# Shaping a nanobody against a DUF995 protein

The target is a DUF995 domain-containing protein from Paracoccaceae.

Target sequence: MRISFLAFLLTAATLAAAEETPVSTETFRAYAEGWTLYFEEDGEPFGAEAFRRDGTVTWKPEGGPCIDGVWGGDETGRICFLYPEAMACWRITRDGDGKIARMEDGSLEIRIVGRDRRPLVCGDEPAI

Starting nanobody, numbered sequentially like the target: EVQLVESGGGLVQTGGSLRLSCTASGSISSFNVIGWYRQVPGTQYELVAGISDDGSIYYEDSVKGRFTISRDNAKNTLYLQMNSLKPEDTGMYYCAGVGPGDPRNSWGQGTQVTVSS

Folding the sequences together gives this model.
């Protein structure tokens, strides 16, 4: 006897329905404060961001210099940053074990792939 | 749509003080982050100071201890108190921020600060 069509459809539907859920500002703050977060775009290193408990941040783009800024979020889960030459807002979603950050203007999607307690290295000098 | 209007710029001697104001046409508390940028002619914009809606504050290293950013939600105004001014502080100062009303670019028209030797 073959497995019923309904059982096969129910299994596929339950797996597909759990793709992404929103991350609140409160949840993101608890995740990020005191950590350095690492980002990828399309599986390639994009940069790292150190979040300090006073709400200041340092961004180091892959292959680039550190830049300092400030961030805040609202009750809708909008996460906004000011940097020397940029200001932008993002929304965070959970995607399985990972997190996706999407810029609100639609121009950029990046993945948070990890975090640690290490400070950013802001020089480009080799170890002596 | 929130519009920002800067005022309080002018000509001042080295070591002098100025207070910049930025008034919002809507609620300034609608900005998740808002700050002061400056541009010296022929250069890129730099973020001088920023403040988030929860009160977190950023200063550029060259202005720490001399400049103070503050937000008065009741007066719908962002301030930059600038003390111990140097010729290097000369530039056009802009109020700019992001939030729900204009998520990318609320940007004022600027106010000129000129610090004479």
């Amino acid at each position: 006897m073959r497995i019923s069509f309904l059982a096969f459809l129910l299994t596929a539907a339950t797996l597909a329905a759990a793709e992404e859920t929103p991350v609140s500002t409160e949840t993101f703050r608890a995740y990020a404060e005191g950590w350095t977060l690492y980002f990828e775009e399309d599986g390639e290193p994009f940069g790292a961001e150190a979040f300090r408990r006073d709400g200041t941040v340092t961004w180091k783009p892959e292959g680039g210099p550190c830049i300092d800024g400030v961030w805040g979020g609202d009750e809708t889960g909008r996460i906004c940053f000011l940097y020397p030459e940029a200001m932008a807002c993002w929304r965070i979603t959970r995607d399985g074990d990972g997190k996706i950050a999407r810029m609100e203007d639609g121009s950029l999607e990046i993945r948070i792939v990890g975090r640690d307690r290490r400070p950013l290295v802001c020089g480009d000098e080799p170890a002596i | 749509e929130v519009q920002l209007v800067e005022s309080g710029g002018g000509l001042v001697q080295t070591g002098g003080s100025l207070r910049l104001s930025c008034t919002a046409s809507g609620s300034i508390s609608s900005f998740n982050v808002i700050g002061w940028y400056r541009q010296v002619p022929g250069t890129q914009y730099e973020l001088v100071a920023g403040i988030s809606d929860d009160g977190s504050i950023y200063y550029e290293d060259s202005v720490k201890g001399r400049f103070t950013i503050s937000r008065d939600n009741a007066k719908n105004t962002l301030y930059l108190q600038m003390n111990s001014l140097k010729p290097e502080d000369t530039g056009m100062y802009y109020c700019a921020g992001v939030g729900p009303g204009d998520p990318r670019n609320s940007w004022g028209q600027g106010t000129q600060v000129t610090v004479s030797s």

All structures and binding effects here are computed predictions, not laboratory measurements.

## The binder's CDR loops

Problem: Up, down, or flat: predicted binding after S52I+R104K?

Solution: Down, sharply, with no reliable binding position found. Binder S52 in CDR2 grazes target W71 and G72, while R104 in CDR3 forms a salt bridge with target D105. Isoleucine may crowd the first site, or lysine may replace arginine poorly.

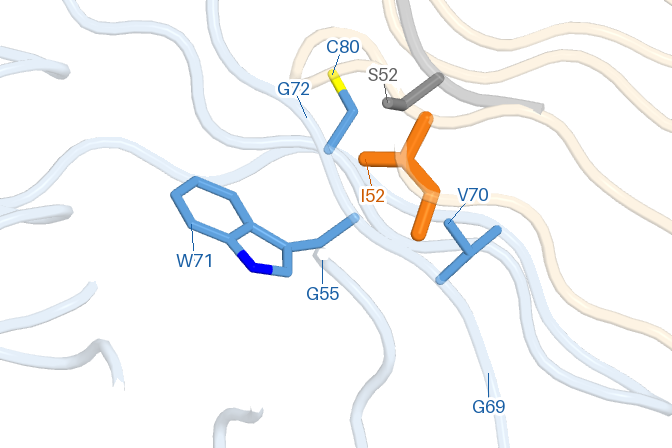
S52I overlaid on the earlier pose near target W71 and G72, with the old side chain gray, the new one orange and target residues blue. The close-ups each come from a single predicted structure, whose polar contacts are dashed; the description keeps to bonds found in a majority of the models.

Problem: Is N32F+G97K+G99F predicted to improve on the best design so far?

Solution: No, a large step backward, without a trustworthy pose. Binder N32 in CDR1 rests against target C80, and the CDR3 glycines skim target R78, M87 and C89. Three bigger side chains may not fit together.

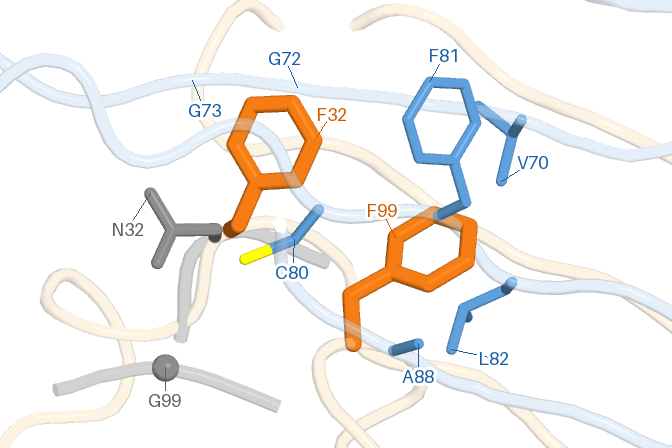
N32F and G99F overlaid on the earlier pose near target G73, C80 and A88.

## Along target D68 to V70

Problem: Could you say whether the binder is expected to attach better after Y58N+P100G?

Solution: No, far less well, and its placement becomes uncertain. Binder Y58 in CDR2 lies across target D68, G69 and V70, and P100 in CDR3 meets target R78. Both changes remove a ring, plausibly costing contact surface and loop rigidity.

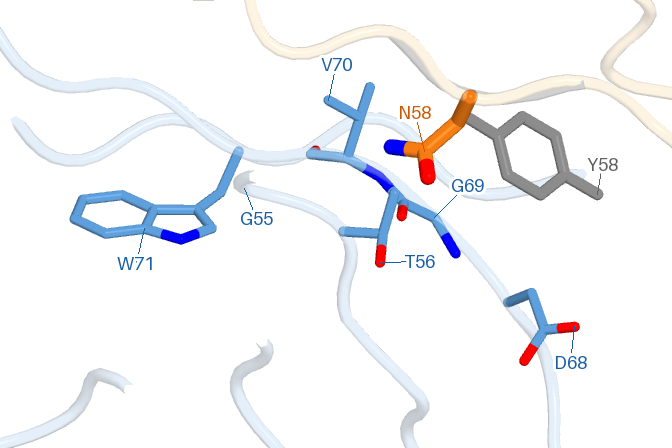
Y58N overlaid on the earlier pose near target D68, G69 and V70.

Problem: Given Y58D, would the modelled binder hold on more firmly?

Solution: No, much less firmly, with no dependable pose. This single change shows that position 58 matters. Aspartate probably cannot cover target G69 and V70 as tyrosine does, and it brings negative charge toward target D68.

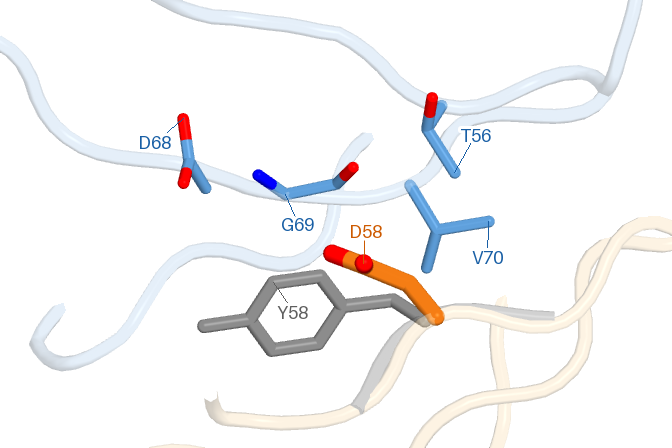
Y58D overlaid on the earlier pose near target D68, G69 and V70.

Problem: Up, down, or flat: computed binding after I51Y?

Solution: Down. Binder I51 in CDR2 brushes target V70, whereas tyrosine keeps no lasting contact, although binder N32 gains a hydrogen bond to target R78. The contacts explain little; the larger ring may disturb the nanobody's own loop.

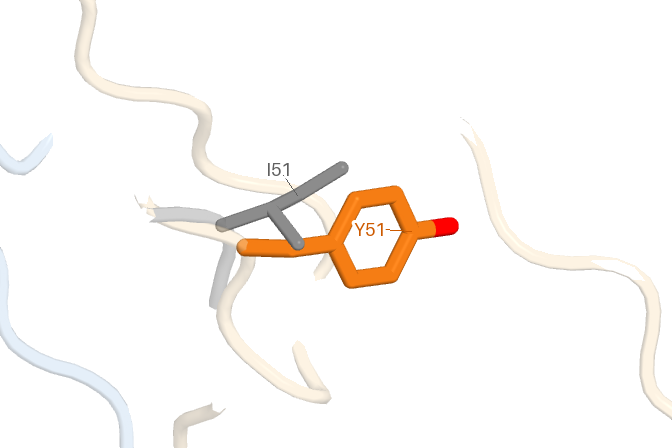
I51Y, with no target residue close enough to draw.

Problem: Is Y58F+G99K a predicted improvement on the best design so far?

Solution: No, a major setback, with no credible pose. Phenylalanine keeps the ring that covers target D68 to V70 but drops its hydroxyl. Lysine adds positive charge where binder G99 skims target R78. Either could be responsible.

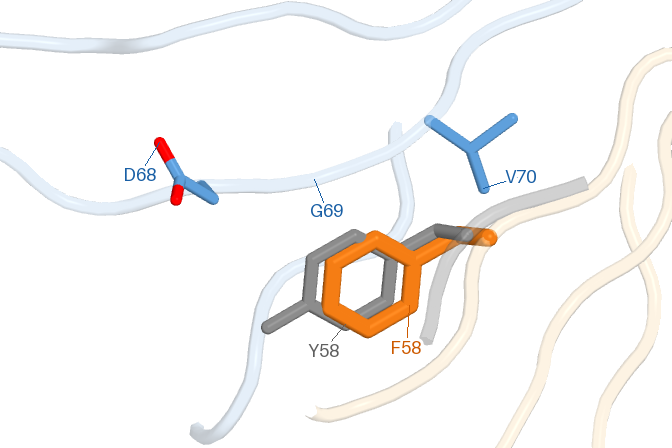
Y58F with target D68, G69 and V70.

Problem: After Y58F+P103L, does the modelled binder attach better?

Solution: No, far less well, again without settling into place. Binder P103 in CDR3 has no persistent target contact. A second loss with Y58F hints that the hydroxyl matters, but removing proline could also reshape the loop.

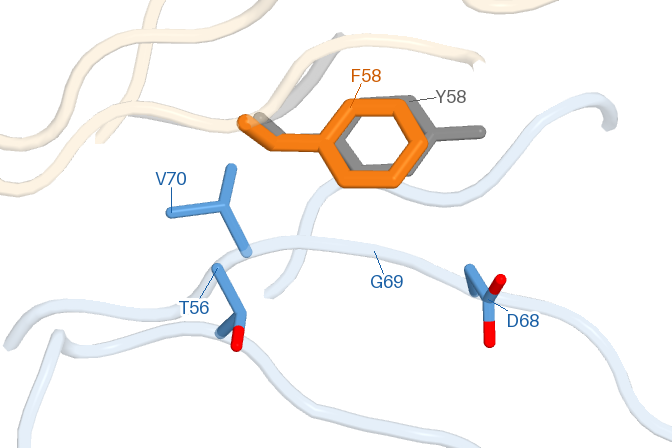
Y58F with target T56, D68, G69 and V70.

Problem: Had Y58T+R104T been chosen, would the predicted hold be firmer?

Solution: No, much weaker, and the pose is unreliable. Threonine is probably too short to span target D68 to V70 from position 58, and at 104 it has no charge to pair with target D105. The starting design remains the best so far.

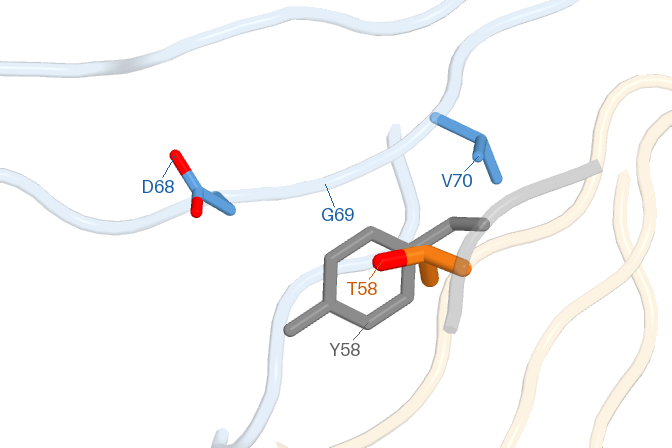
Y58T with target D68, G69 and V70.

## The target's R29 helix and neighboring strands

Problem: Up, down, or flat: predicted binding after D54R+P100S?

Solution: Up, strongly, and both changes carry forward. Binder D54 in CDR2 forms a salt bridge with target R29. Arginine instead lies against R29, despite their like charges, and bridges to target E33. Serine at 100 only grazes target R78.

Elsewhere, binder D53 gains contact with target G72 and a hydrogen bond to the G73 backbone, and framework Y37 reaches target L82, while binder Q44 leaves target E85. This resettling may explain the gain, which neither change can claim alone.

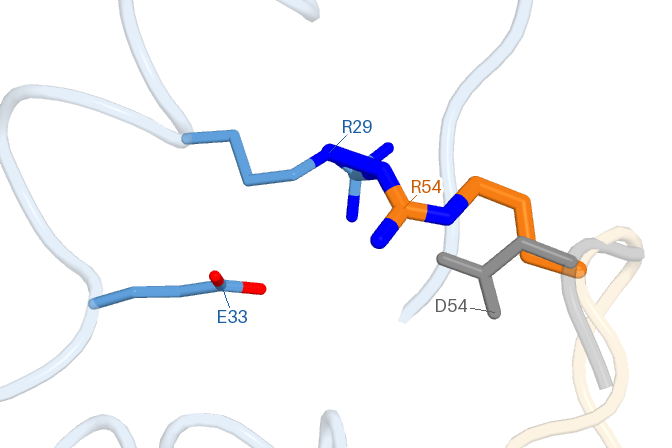
D54R with target R29 and E33.

Problem: Is I34R+D53S+V98F expected to beat the best design so far?

Solution: No, it falls far behind. In CDR3, F98 adds target L82 to valine's contacts with C80, M87 and C89. S53 hydrogen-bonds to the target backbone at W71 instead of G73, and binder R54 stops resting on target R29. R34 in CDR1 only skims target L82, as isoleucine does. A charge in this normally buried position may be costly.

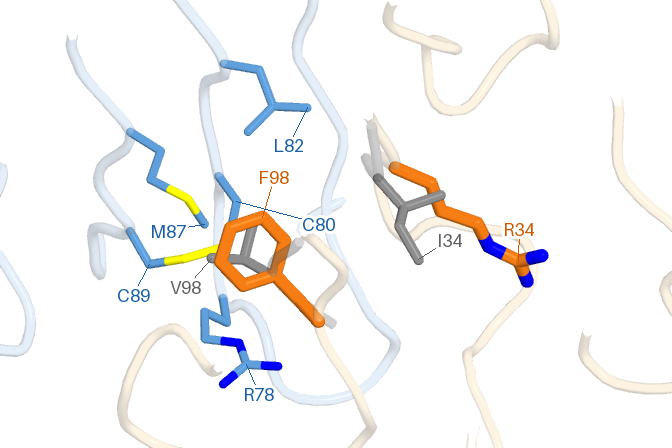
V98F and I34R near target C80, L82, M87 and C89, with the old binder overlaid on the new pose.

Problem: Could you say whether I51F+S52Y+G99Y improves predicted attachment?

Solution: No, it attaches less well. Y52 makes fuller contact than serine, covering target G55, V70 and W71 and hydrogen-bonding to the target's D54 backbone. The backbone of Y99 bonds to target R78, while F51 only brushes target L82. However, binder V33 loses target W71, and framework L47 loses target Y83 and P84. The added rings may displace more useful contacts.

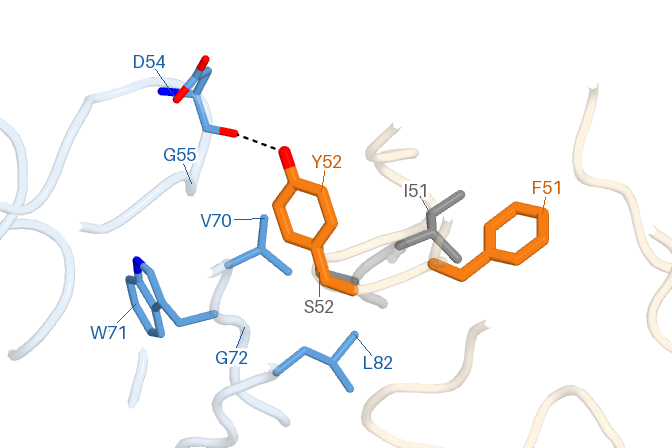
S52Y and I51F near target G55, V70, W71 and L82.

Problem: With V98F alone, would the modelled binder hold more firmly?

Solution: Yes, more firmly, and this becomes the best design so far. Phenylalanine keeps valine's contacts with target C80, M87 and C89 and adds A88. Fuller coverage of this hydrophobic patch apparently outweighs contacts lost by binder Y37, D53 and A96. The earlier setback therefore probably involves I34R or D53S.

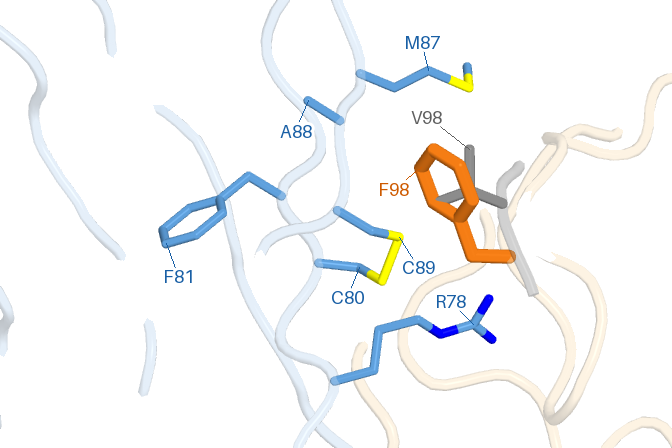
V98F with target C80, M87, A88 and C89.

Problem: Up, down, or flat: computed binding after G35R+G50D+D53E?

Solution: Down, steeply, leaving no convincing pose. Binder G35 in CDR1 and G50 in CDR2 both skim target L82, where charged side chains likely fit poorly. Glutamate may also upset binder D53's current salt bridge with target R29 and its bond to the G73 backbone.

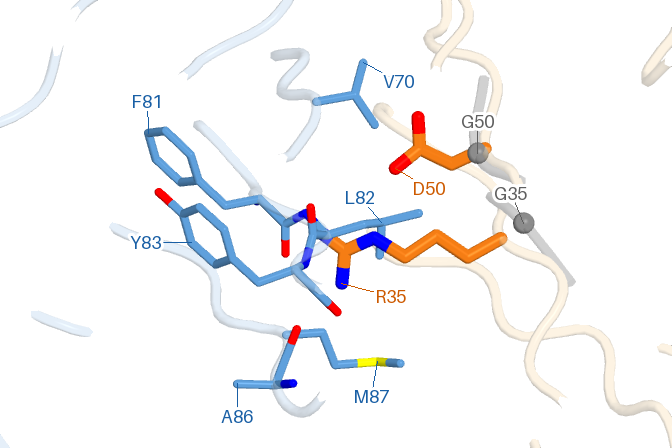
G35R and G50D overlaid on the earlier pose near target V70, L82 and M87.

Problem: Is V33A predicted to improve on the best design so far?

Solution: No, a large step backward, with no secure placement. Binder V33 in CDR1 nestles against target W71, C80 and L82. Alanine is smaller by two carbons, which likely leaves a gap at this hydrophobic site.

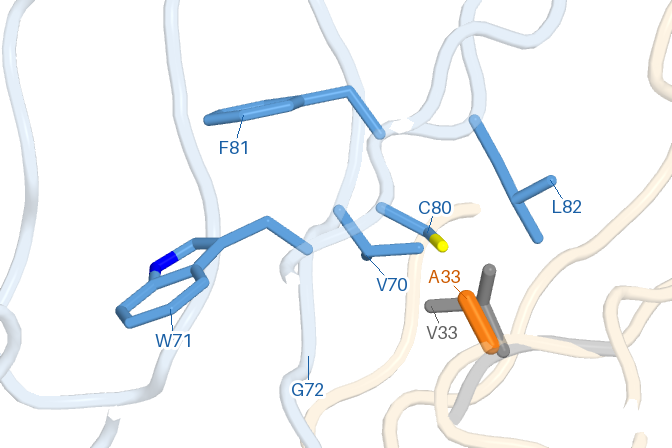
V33A with target W71, C80 and L82.

Problem: After D53Y+S56Y+N105M, is the binder expected to attach better?

Solution: No, far less well, and its position is unresolved. Tyrosine cannot keep binder D53's salt bridge with target R29. A second tyrosine may crowd the spot where binder S56 meets target G55 and bonds to the target's D54 backbone. Binder N105 in CDR3 touches target M87, but methionine's effect there cannot be separated out.

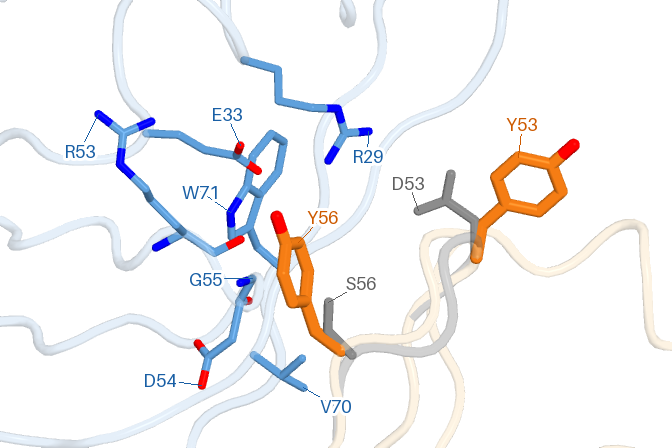
S56Y and D53Y overlaid on the earlier pose near target R29, D54 and G55.

Problem: Had R54A+F98V+S100P been chosen, would the predicted hold be firmer?

Solution: No, less firm. Binder R54 now bridges to target E26 and leans on R29; alanine loses the bridge and only grazes R29. Valine gives up target C80 and A88, consistent with the earlier preference for phenylalanine. Proline at 100 skims target R78 but loses serine's light contact with D74 and E75.

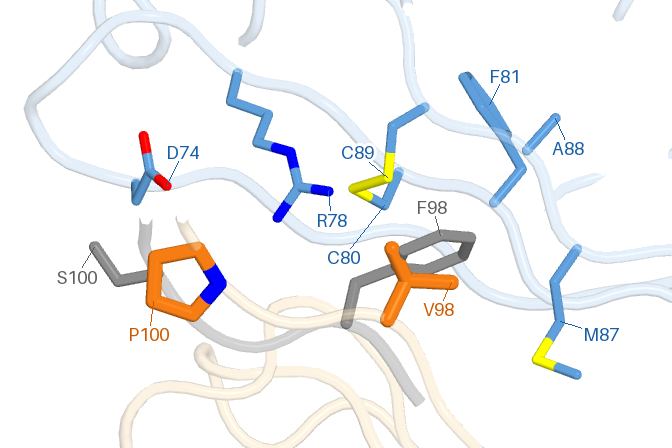
F98V and S100P near target R78, C80, A88 and C89.

## Between target D74 and R78

Problem: Up, down, or flat: modelled binding after N32D?

Solution: Down, sharply. Binder N32 touches target G73, D74 and C80 and hydrogen-bonds to D74. Aspartate gains a salt bridge with target R78, but loses that hydrogen bond and the C80 contact. It also sits near D74's negative charge, and the repulsion probably adds to the cost.

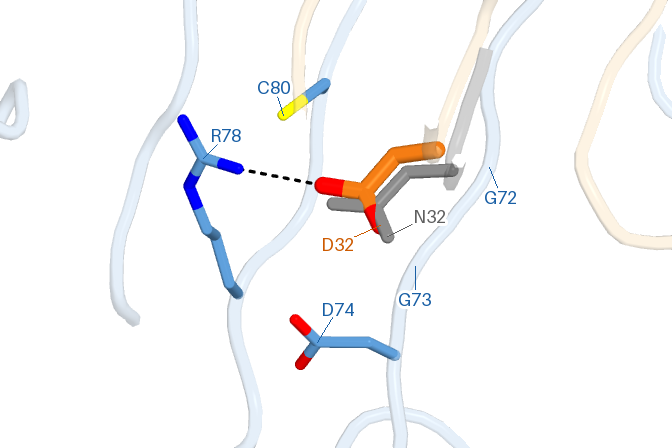
N32D with target G73, D74, R78 and C80.

Problem: Is N32I+D53N+D102S a predicted improvement on the best design so far?

Solution: Yes, an improvement, and all three changes are kept. Isoleucine gives up the hydrogen bond to target D74 but fits against G72, G73, D74, R78 and C80. Binder S100 now bonds to D74 instead. N53 loses the salt bridge with target R29 yet keeps its bond to the G73 backbone, and S102 in CDR3 retains a backbone bond to target R78. Broader uncharged contact may help, though no change is tested alone.

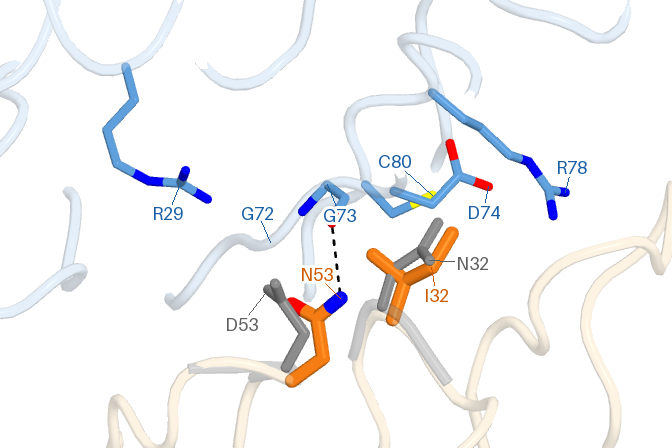
N32I and D53N near target R29, G73, D74, R78 and C80.

## What this target wants

The best design overall carries N32I+D53N+D54R+V98F+P100S+D102S. It is predicted to bind far better than the start, with a confidently modelled interface.

Its sequence: EVQLVESGGGLVQTGGSLRLSCTASGSISSFIVIGWYRQVPGTQYELVAGISNRGSIYYEDSVKGRFTISRDNAKNTLYLQMNSLKPEDTGMYYCAGFGSGSPRNSWGQGTQVTVSS

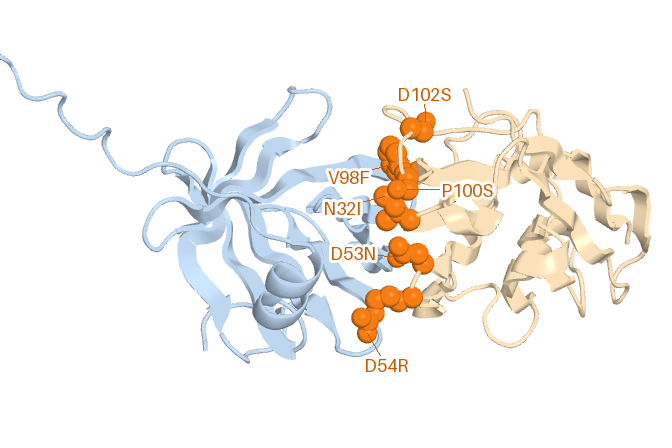
The whole final complex, with the target pale blue, the binder pale orange and side chains that differ from the start as orange spheres.

The predictions favor hydrophobic coverage of the target's strands: valine at binder 33 against W71, C80 and L82, phenylalanine at 98 against C80 and M87 to C89, and tyrosine at 58 across D68 to V70. Single changes support all three. Framework Y37, L47 and W107 extend the interface over the target's L82 to M87 stretch.

Evidence from combined changes favors isoleucine at binder 32, asparagine at 53 to bond with the target's G73 backbone, arginine at 54 beside the R29 helix, and serines at 100 and 102 near target D74 and R78.

The predictions discourage shrinking binder 33 or 58, aspartate at 32 and tyrosine at 51. Less certainly, they argue against bulk at 52, 56 and 99, and against charge at 34, 35 and 50. A new salt bridge is no guarantee of better predicted binding when it comes at the expense of a close fit.